User: A glutamine begins the exposed strand of this site, on a putative nickel-responsive regulator from Burkholderiaceae. How does a 75-residue minibinder fit around it?

Target: MRAMLWWCQDAIPAKRIGDMQRITITIDDFLLATLDDTMKRRAYSSRSEALRDILRAHRSKELLADAHAQCVGTLTIVFEHGVRELAQRLSDAYHEQHALIVSSSRIYLDHDNCLEALVLRGEVDTIQQFAWSLASQRGVRNSNLHLMPLMKESAPPHEHLHV

Starting binder: SVPVDLYFTREGLRELFDDVIGGLSALGYDPDRIADYQRRYGQAVADGDDAASEQTAEEAADTAIPLLAEHMRRN

A model of the two together, with the target as the first chain:
Amino acid sequence: MRAMLWWCQDAIPAKRIGDMQRITITIDDFLLATLDDTMKRRAYSSRSEALRDILRAHRSKELLADAHAQCVGTLTIVFEHGVRELAQRLSDAYHEQHALIVSSSRIYLDHDNCLEALVLRGEVDTIQQFAWSLASQRGVRNSNLHLMPLMKESAPPHEHLHV
Amino acid sequence: SVPVDLYFTREGLRELFDDVIGGLSALGYDPDRIADYQRRYGQAVADGDDAASEQTAEEAADTAIPLLAEHMRRN
Repeated sequence: MRAMLWWCQDAIPAKRIGDMQRITITIDDFLLATLDDTMKRRAYSSRSEALRDILRAHRSKELLADAHAQCVGTLTIVFEHGVRELAQRLSDAYHEQHALIVSSSRIYLDHDNCLEALVLRGEVDTIQQFAWSLASQRGVRNSNLHLMPLMKESAPPHEHLHV
Repeated sequence: SVPVDLYFTREGLRELFDDVIGGLSALGYDPDRIADYQRRYGQAVADGDDAASEQTAEEAADTAIPLLAEHMRRN
């Protein structure tokens, strides 16, 4: 019943509880299906939280479509430690791109495998090319790059109007 | 299309509104219209007018959602 209640929260006629505000929006069938799928795949959340997450994900994706946008990222690589010269080639690449690297950590997972975790900052295109150059090295088993745009522009801070 | 009721604290509604404005901006929506939503929302909050802030957020969201859905369908 708890899952049913949060699913029905937005469909049931509202009764105001304390200082809650209510809005009514019109959602087409495609976005509604996306909302419902998101709620099923994630921890319990309201449709309000699901909608906000979709909007934020869309904005992030659109901002990252600009190859010159400033962003931060995390790059995780798993590689075979014993591949001839691979660890040294990765370290040389990090040195060559040191301005892009905020931090790095190498973790020895077992006798054969290392994890390298990098925090990166720069233009989208530059970070993607760097990540691809590392991921394409022989002996790199897995890689994952996650980017987040640096949002330089925001709405005017209206909340400061009461000075 | 289906009407959906969403519930927020005042802070939660402001956060939704900011996310809606960010979505409109990312979609290339008319910046003058975006600025108008922002002015109306800011004035409603300054006046303590919950109905006006709700109405402004509703209008902005109802503008953004069809555009977002069409964009997602195409991409």

Reply: The binder's strand pairs with the target's, from that glutamine, Gln21, to Ile27. Its first helix meets the target helix bearing Arg52 and Arg56, and its third runs along the target strand. All structures and outcomes here are computed predictions, untested by experiment. Each binder variant is compared with the parent sequence, the best design so far.

User: What does L6K/T9Y do?

Reply: Leu6 pairs with target Ile23 and rests against Ile25, Arg47 and Ser48; Thr9 grazes target Asp19, Met20 and Gln21. The variant is predicted to be severely damaging, and no reliable complex emerges. Burying lysine's charge is a plausible cause, though the tyrosine may contribute.

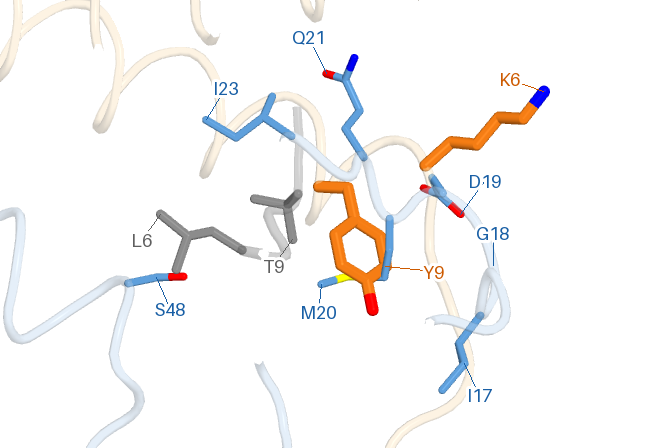
L6K/T9Y overlaid on the parent's pose near target Met20, Gln21 and Ile23, with old side chains gray, new ones orange and target residues blue. Here and below, any dashes link polar atoms that lie close in one sampled model; only those that persist from model to model count as bonds in the text.

User: And V4I/G22E?

Reply: Val4 pairs with target Ile25 and touches Ile27; Gly22 brushes target Arg59. This is predicted to be neutral. Ile4 adds packing against target Ile25 and Glu22 forms a salt bridge with Arg59, perhaps too exposed to help. Binder Val2 loses target Leu32.

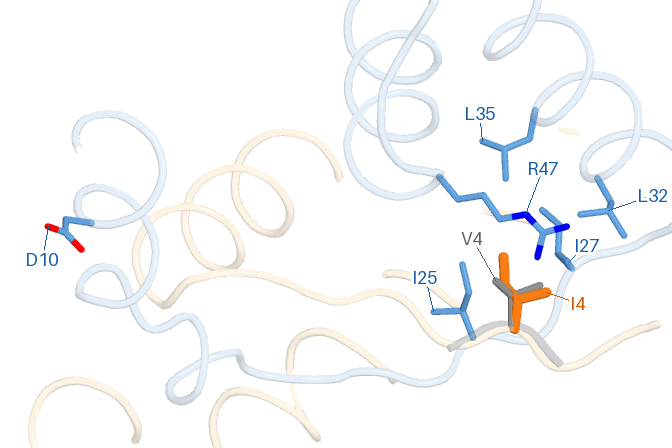
V4I beside target Ile25 and Ile27.

User: How about P3R/G42A?

Reply: Pro3 skims target Thr24 through Thr26, while Gly42 has no lasting contact. The pair is predicted to be tolerated, without gain. Arg3 hydrogen-bonds to both threonines, possibly offset by binder Leu13 and Glu54 losing target Ile23.

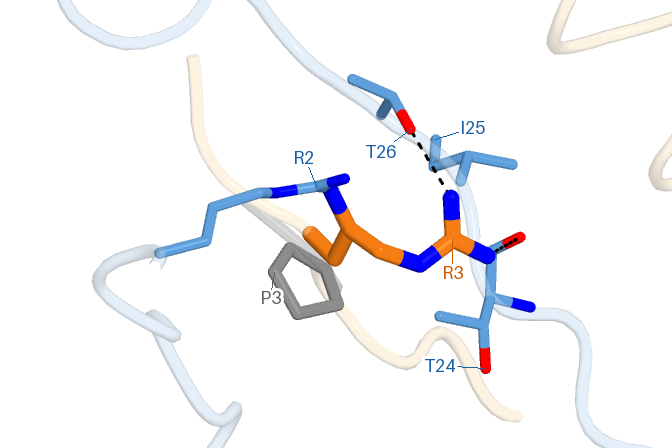
P3R beside target Thr24 and Thr26.

User: What happens with V4S/G22L?

Reply: Val4 lies against target Ile27, and Gly22 hardly reaches target Arg59. Changing both is predicted to be deleterious. Ser4 keeps the pairing and Ile27 contact, and Leu22 meets target Arg59 and Met151. Small, polar serine probably suits this hydrophobic strand poorly, but its effect is not isolated.

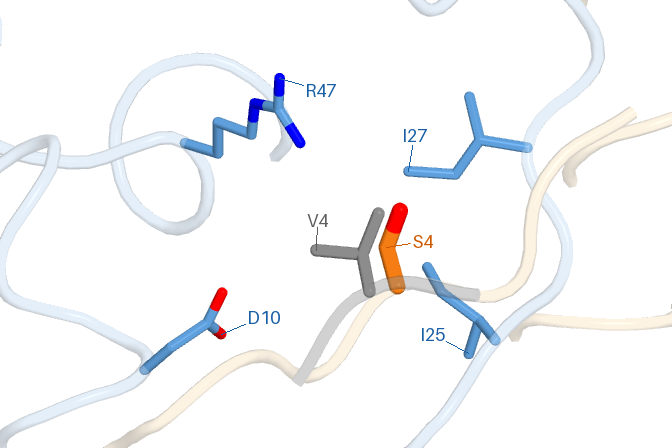
V4S near target Ile25 and Ile27.

User: And L6Y/L13S?

Reply: Leu6 nestles among target Ile25, Arg47 and Ser48; Leu13 covers target Gln21 and Ile23. The combination is predicted to be highly deleterious, leaving the binder without a dependable placement. Tyrosine may be too bulky, while serine may remove hydrophobic support.

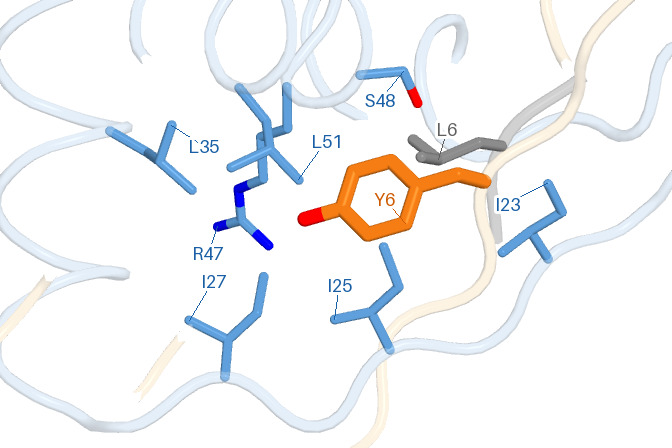
L6Y among target Ile25, Arg47 and Ser48.

User: What about V2A/D62P?

Reply: Val2 pairs with target Ile27 and touches Leu32; Asp62 hydrogen-bonds to the backbone of target Thr26. This variant is predicted to be damaging. Its docking is uncertain, perhaps because proline disrupts the third helix and cannot make that bond.

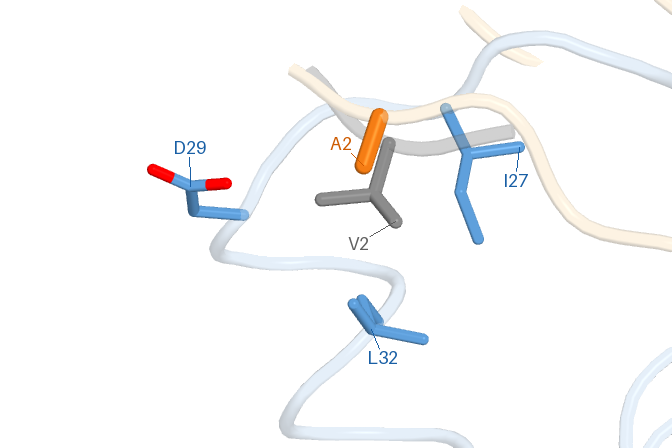
V2A near target Ile27 and Leu32.

User: How does Q38R/A46M fare?

Reply: Gln38 and Ala46, in the binder's second helix, make no persistent target contact. Replacing them is predicted to be neutral. Neither newcomer engages the target, which probably explains it, although binder Val2 loses target Leu32.

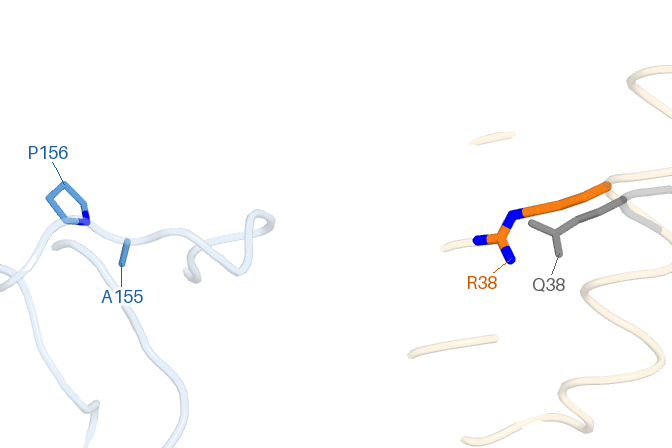
Q38R with target Ala155 and Pro156.

User: And D62N/A69E?

Reply: In the third helix, Asp62 bonds to target Thr26, and Ala69 grazes target Asp28, Phe30 and Leu31. The pair is predicted to be beneficial and joins the parent sequence. Asn62 hydrogen-bonds to the backbones of target Thr24 and Thr26, as an amide can both donate and accept. Glu69 touches target Leu31 and bonds to Asp28's backbone. Together these gains seem to outweigh repulsion from Asp28 and some contacts lost elsewhere.

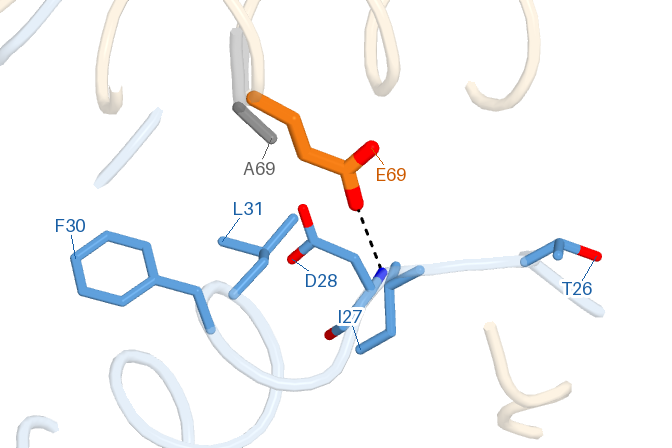
A69E beside target Asp28, Phe30 and Leu31.

User: What does A26H/G42N do?

Reply: Ala26 sits against target Arg59 and Leu63; Gly42 is off the interface. The result is predicted to be deleterious. His26 keeps both neighbours and hydrogen-bonds to Arg59, while binder Leu68 loses target Ile54. The contacts offer no clear explanation.

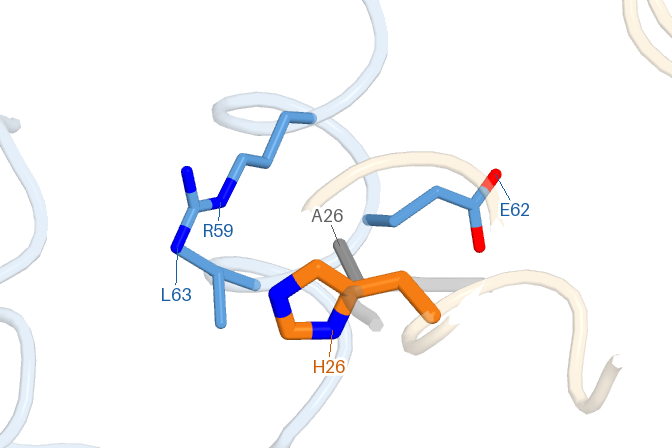
A26H near target Arg59, Glu62 and Leu63.

User: How about V4F/N62M?

Reply: Val4 touches target Ile27, and Asn62 bonds to the target strand's backbone. This is predicted to be damaging. Phe4 adds packing with target Ile25 and Arg47, while Met62 merely leans on target Ile25 and Thr26. Losing the amide's hydrogen bonds may be responsible, or the ring may crowd its neighbours.

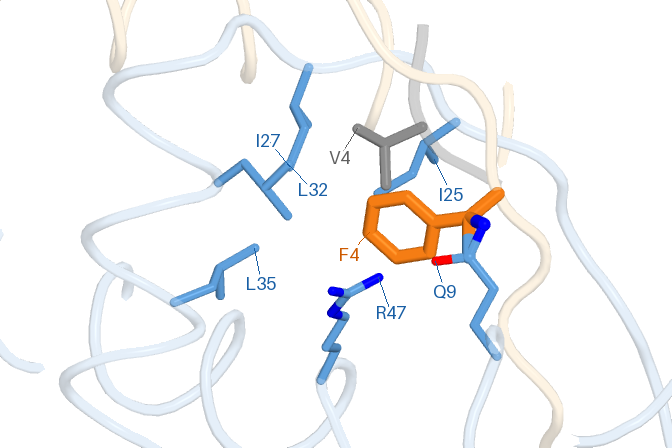
V4F among target Ile25, Ile27 and Arg47.

User: And V2R/E69A?

Reply: Val2 pairs with target Ile27; Glu69 engages target Asp28 and Leu31. Together the changes are predicted to be deleterious. Arg2 retains the pairing and reaches target Leu32, but Ala69 forfeits the bond to Asp28, and binder Met72 loses target Leu31. That suggests the glutamate matters, though the arginine could also cost something.

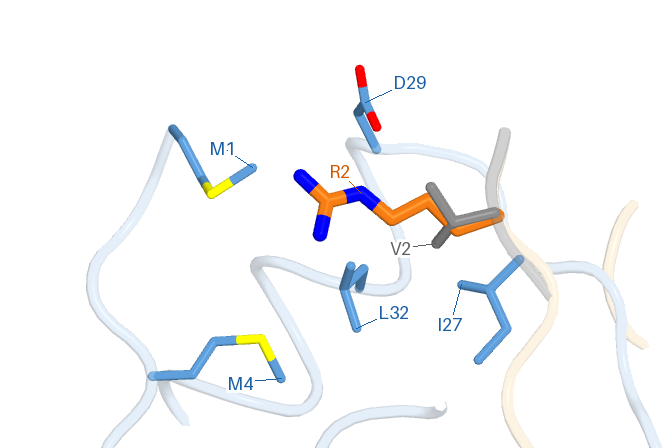
V2R near target Ile27 and Leu32, with the old binder overlaid on the new pose.

User: What happens with G42A/N75Q?

Reply: Gly42 lacks a steady partner, and the terminal Asn75 just brushes target Lys61. The variant is predicted to be neutral. Ala42 stays unengaged, and Gln75 hydrogen-bonds to that lysine, probably worth little at a mobile chain end.

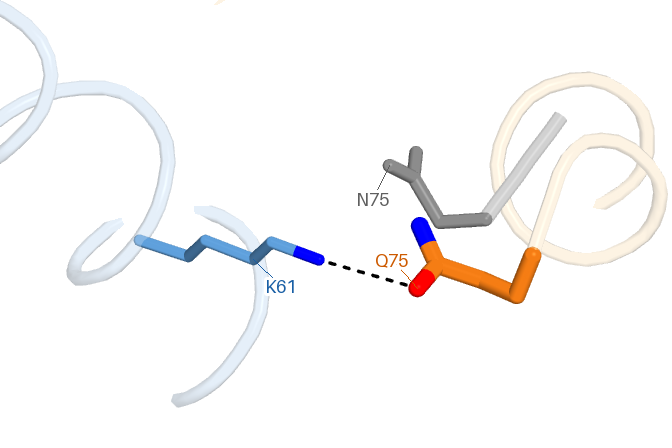
N75Q beside target Lys61.

User: And L27N/Q43Y?

Reply: Leu27 rests against target Glu62, while Gln43 has no regular target contact. This pair is predicted to be severely deleterious, with no trustworthy arrangement of the complex. Leucine may support the binder's fold as well as the interface, but either change could be responsible.

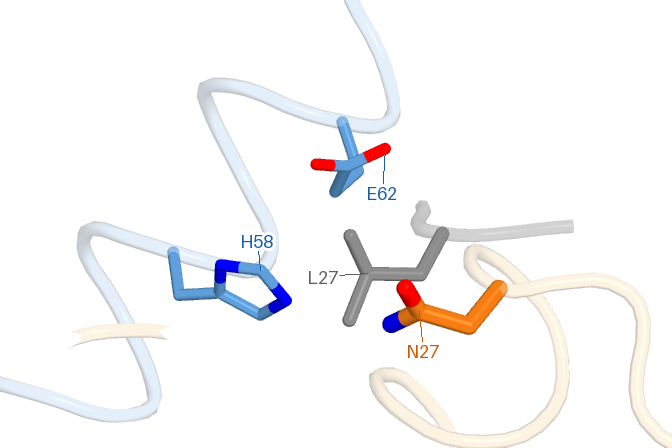
L27N near target His58 and Glu62.

User: What about E58V/A61Y?

Reply: Glu58 lies against target Ile23 and Thr24, bonding to the latter's backbone; Ala61 skims target Ile23 and Ile25. The outcome is predicted to be very damaging, and the binder cannot be placed reliably. Valine cannot make that bond, and tyrosine may not fit beside the strand.

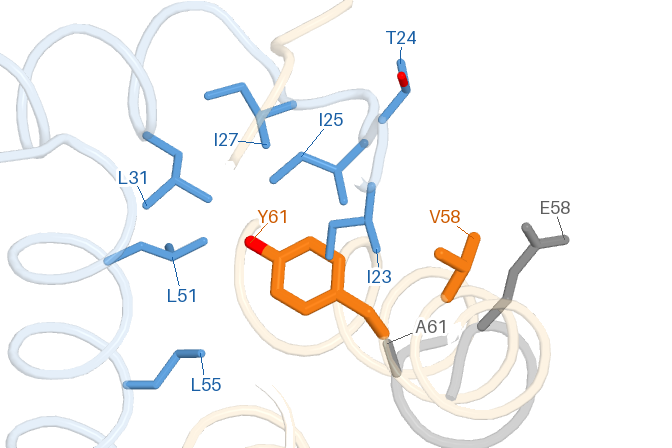
E58V/A61Y near target Ile23, Thr24 and Ile25.

User: How does G12E/G23F fare?

Reply: In the first helix, Gly12 has no stable contact and Gly23 scarcely meets target Arg59. The variant is predicted to be advantageous and becomes the parent sequence. Phe23 settles against target Leu55, His58 and Arg59, whereas Glu12 only grazes target Met20. The ring plausibly fills an empty space, though replacing either glycine could also steady the helix.

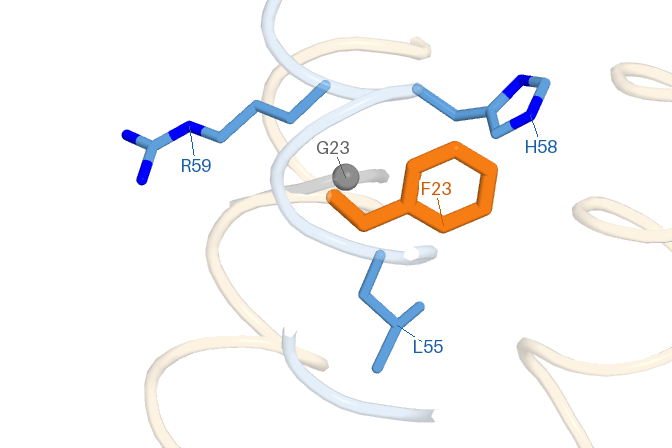
G23F against target Leu55, His58 and Arg59.

User: And E58Q/H71S?

Reply: Binder Glu58 bonds to target Thr24's backbone; His71 bonds to target His58 and Glu62 and lies against the former. These changes are predicted to be tolerated, with no net gain, so the parent sequence stays. Gln58 and Ser71 preserve those hydrogen bonds, suggesting that bonding matters more here than charge or ring packing.

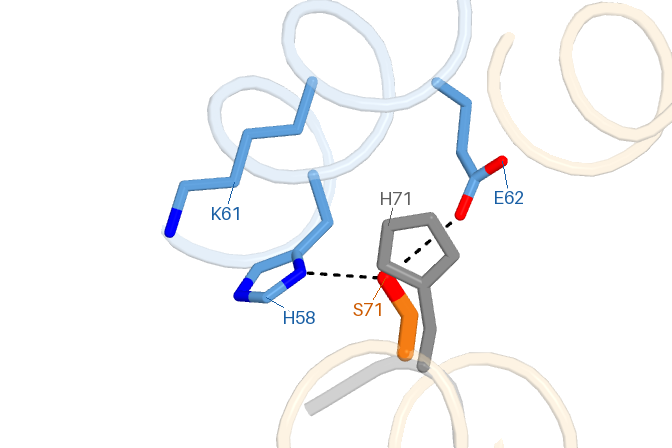
H71S near target His58 and Glu62.

User: Which design comes out best, and what does this target want?

Reply: The best carries G12E/G23F/D62N/A69E: SVPVDLYFTREELRELFDDVIGFLSALGYDPDRIADYQRRYGQAVADGDDAASEQTAEEAANTAIPLLEEHMRRN

Together these changes are predicted to be strongly beneficial relative to the start, with a confidently modelled interface.

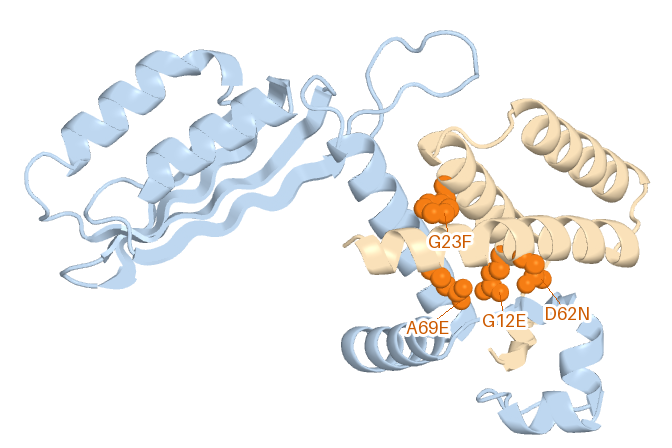
The final complex, target pale blue and binder pale orange, with side chains differing from the start as orange spheres.

The predictions favor a binder strand whose Val2, Val4, Leu6 and Phe8 pair with the target from Ile27 back to Gln21, with valine or isoleucine at position 4 and leucine at 6. In the first helix, they favor hydrophobic Leu13, Phe23 and Leu27, with Glu15 and Asp19 retained opposite target Arg52 and Arg56.

In the third helix, they favor side chains that hydrogen-bond to the target backbone: glutamate or glutamine at 58, asparagine at 62 and glutamate at 69. Binder Ile65, Leu68 and Met72 cover the hydrophobic patch around target Leu31.

They disfavor variants with charge or bulk at binder position 6, serine or phenylalanine at 4, polar residues at 13 or 27, a large ring at 61, or proline or methionine at 62. Extra polar contacts at the rim appear to add little. Because the changes come in pairs, each single-position preference remains an inference.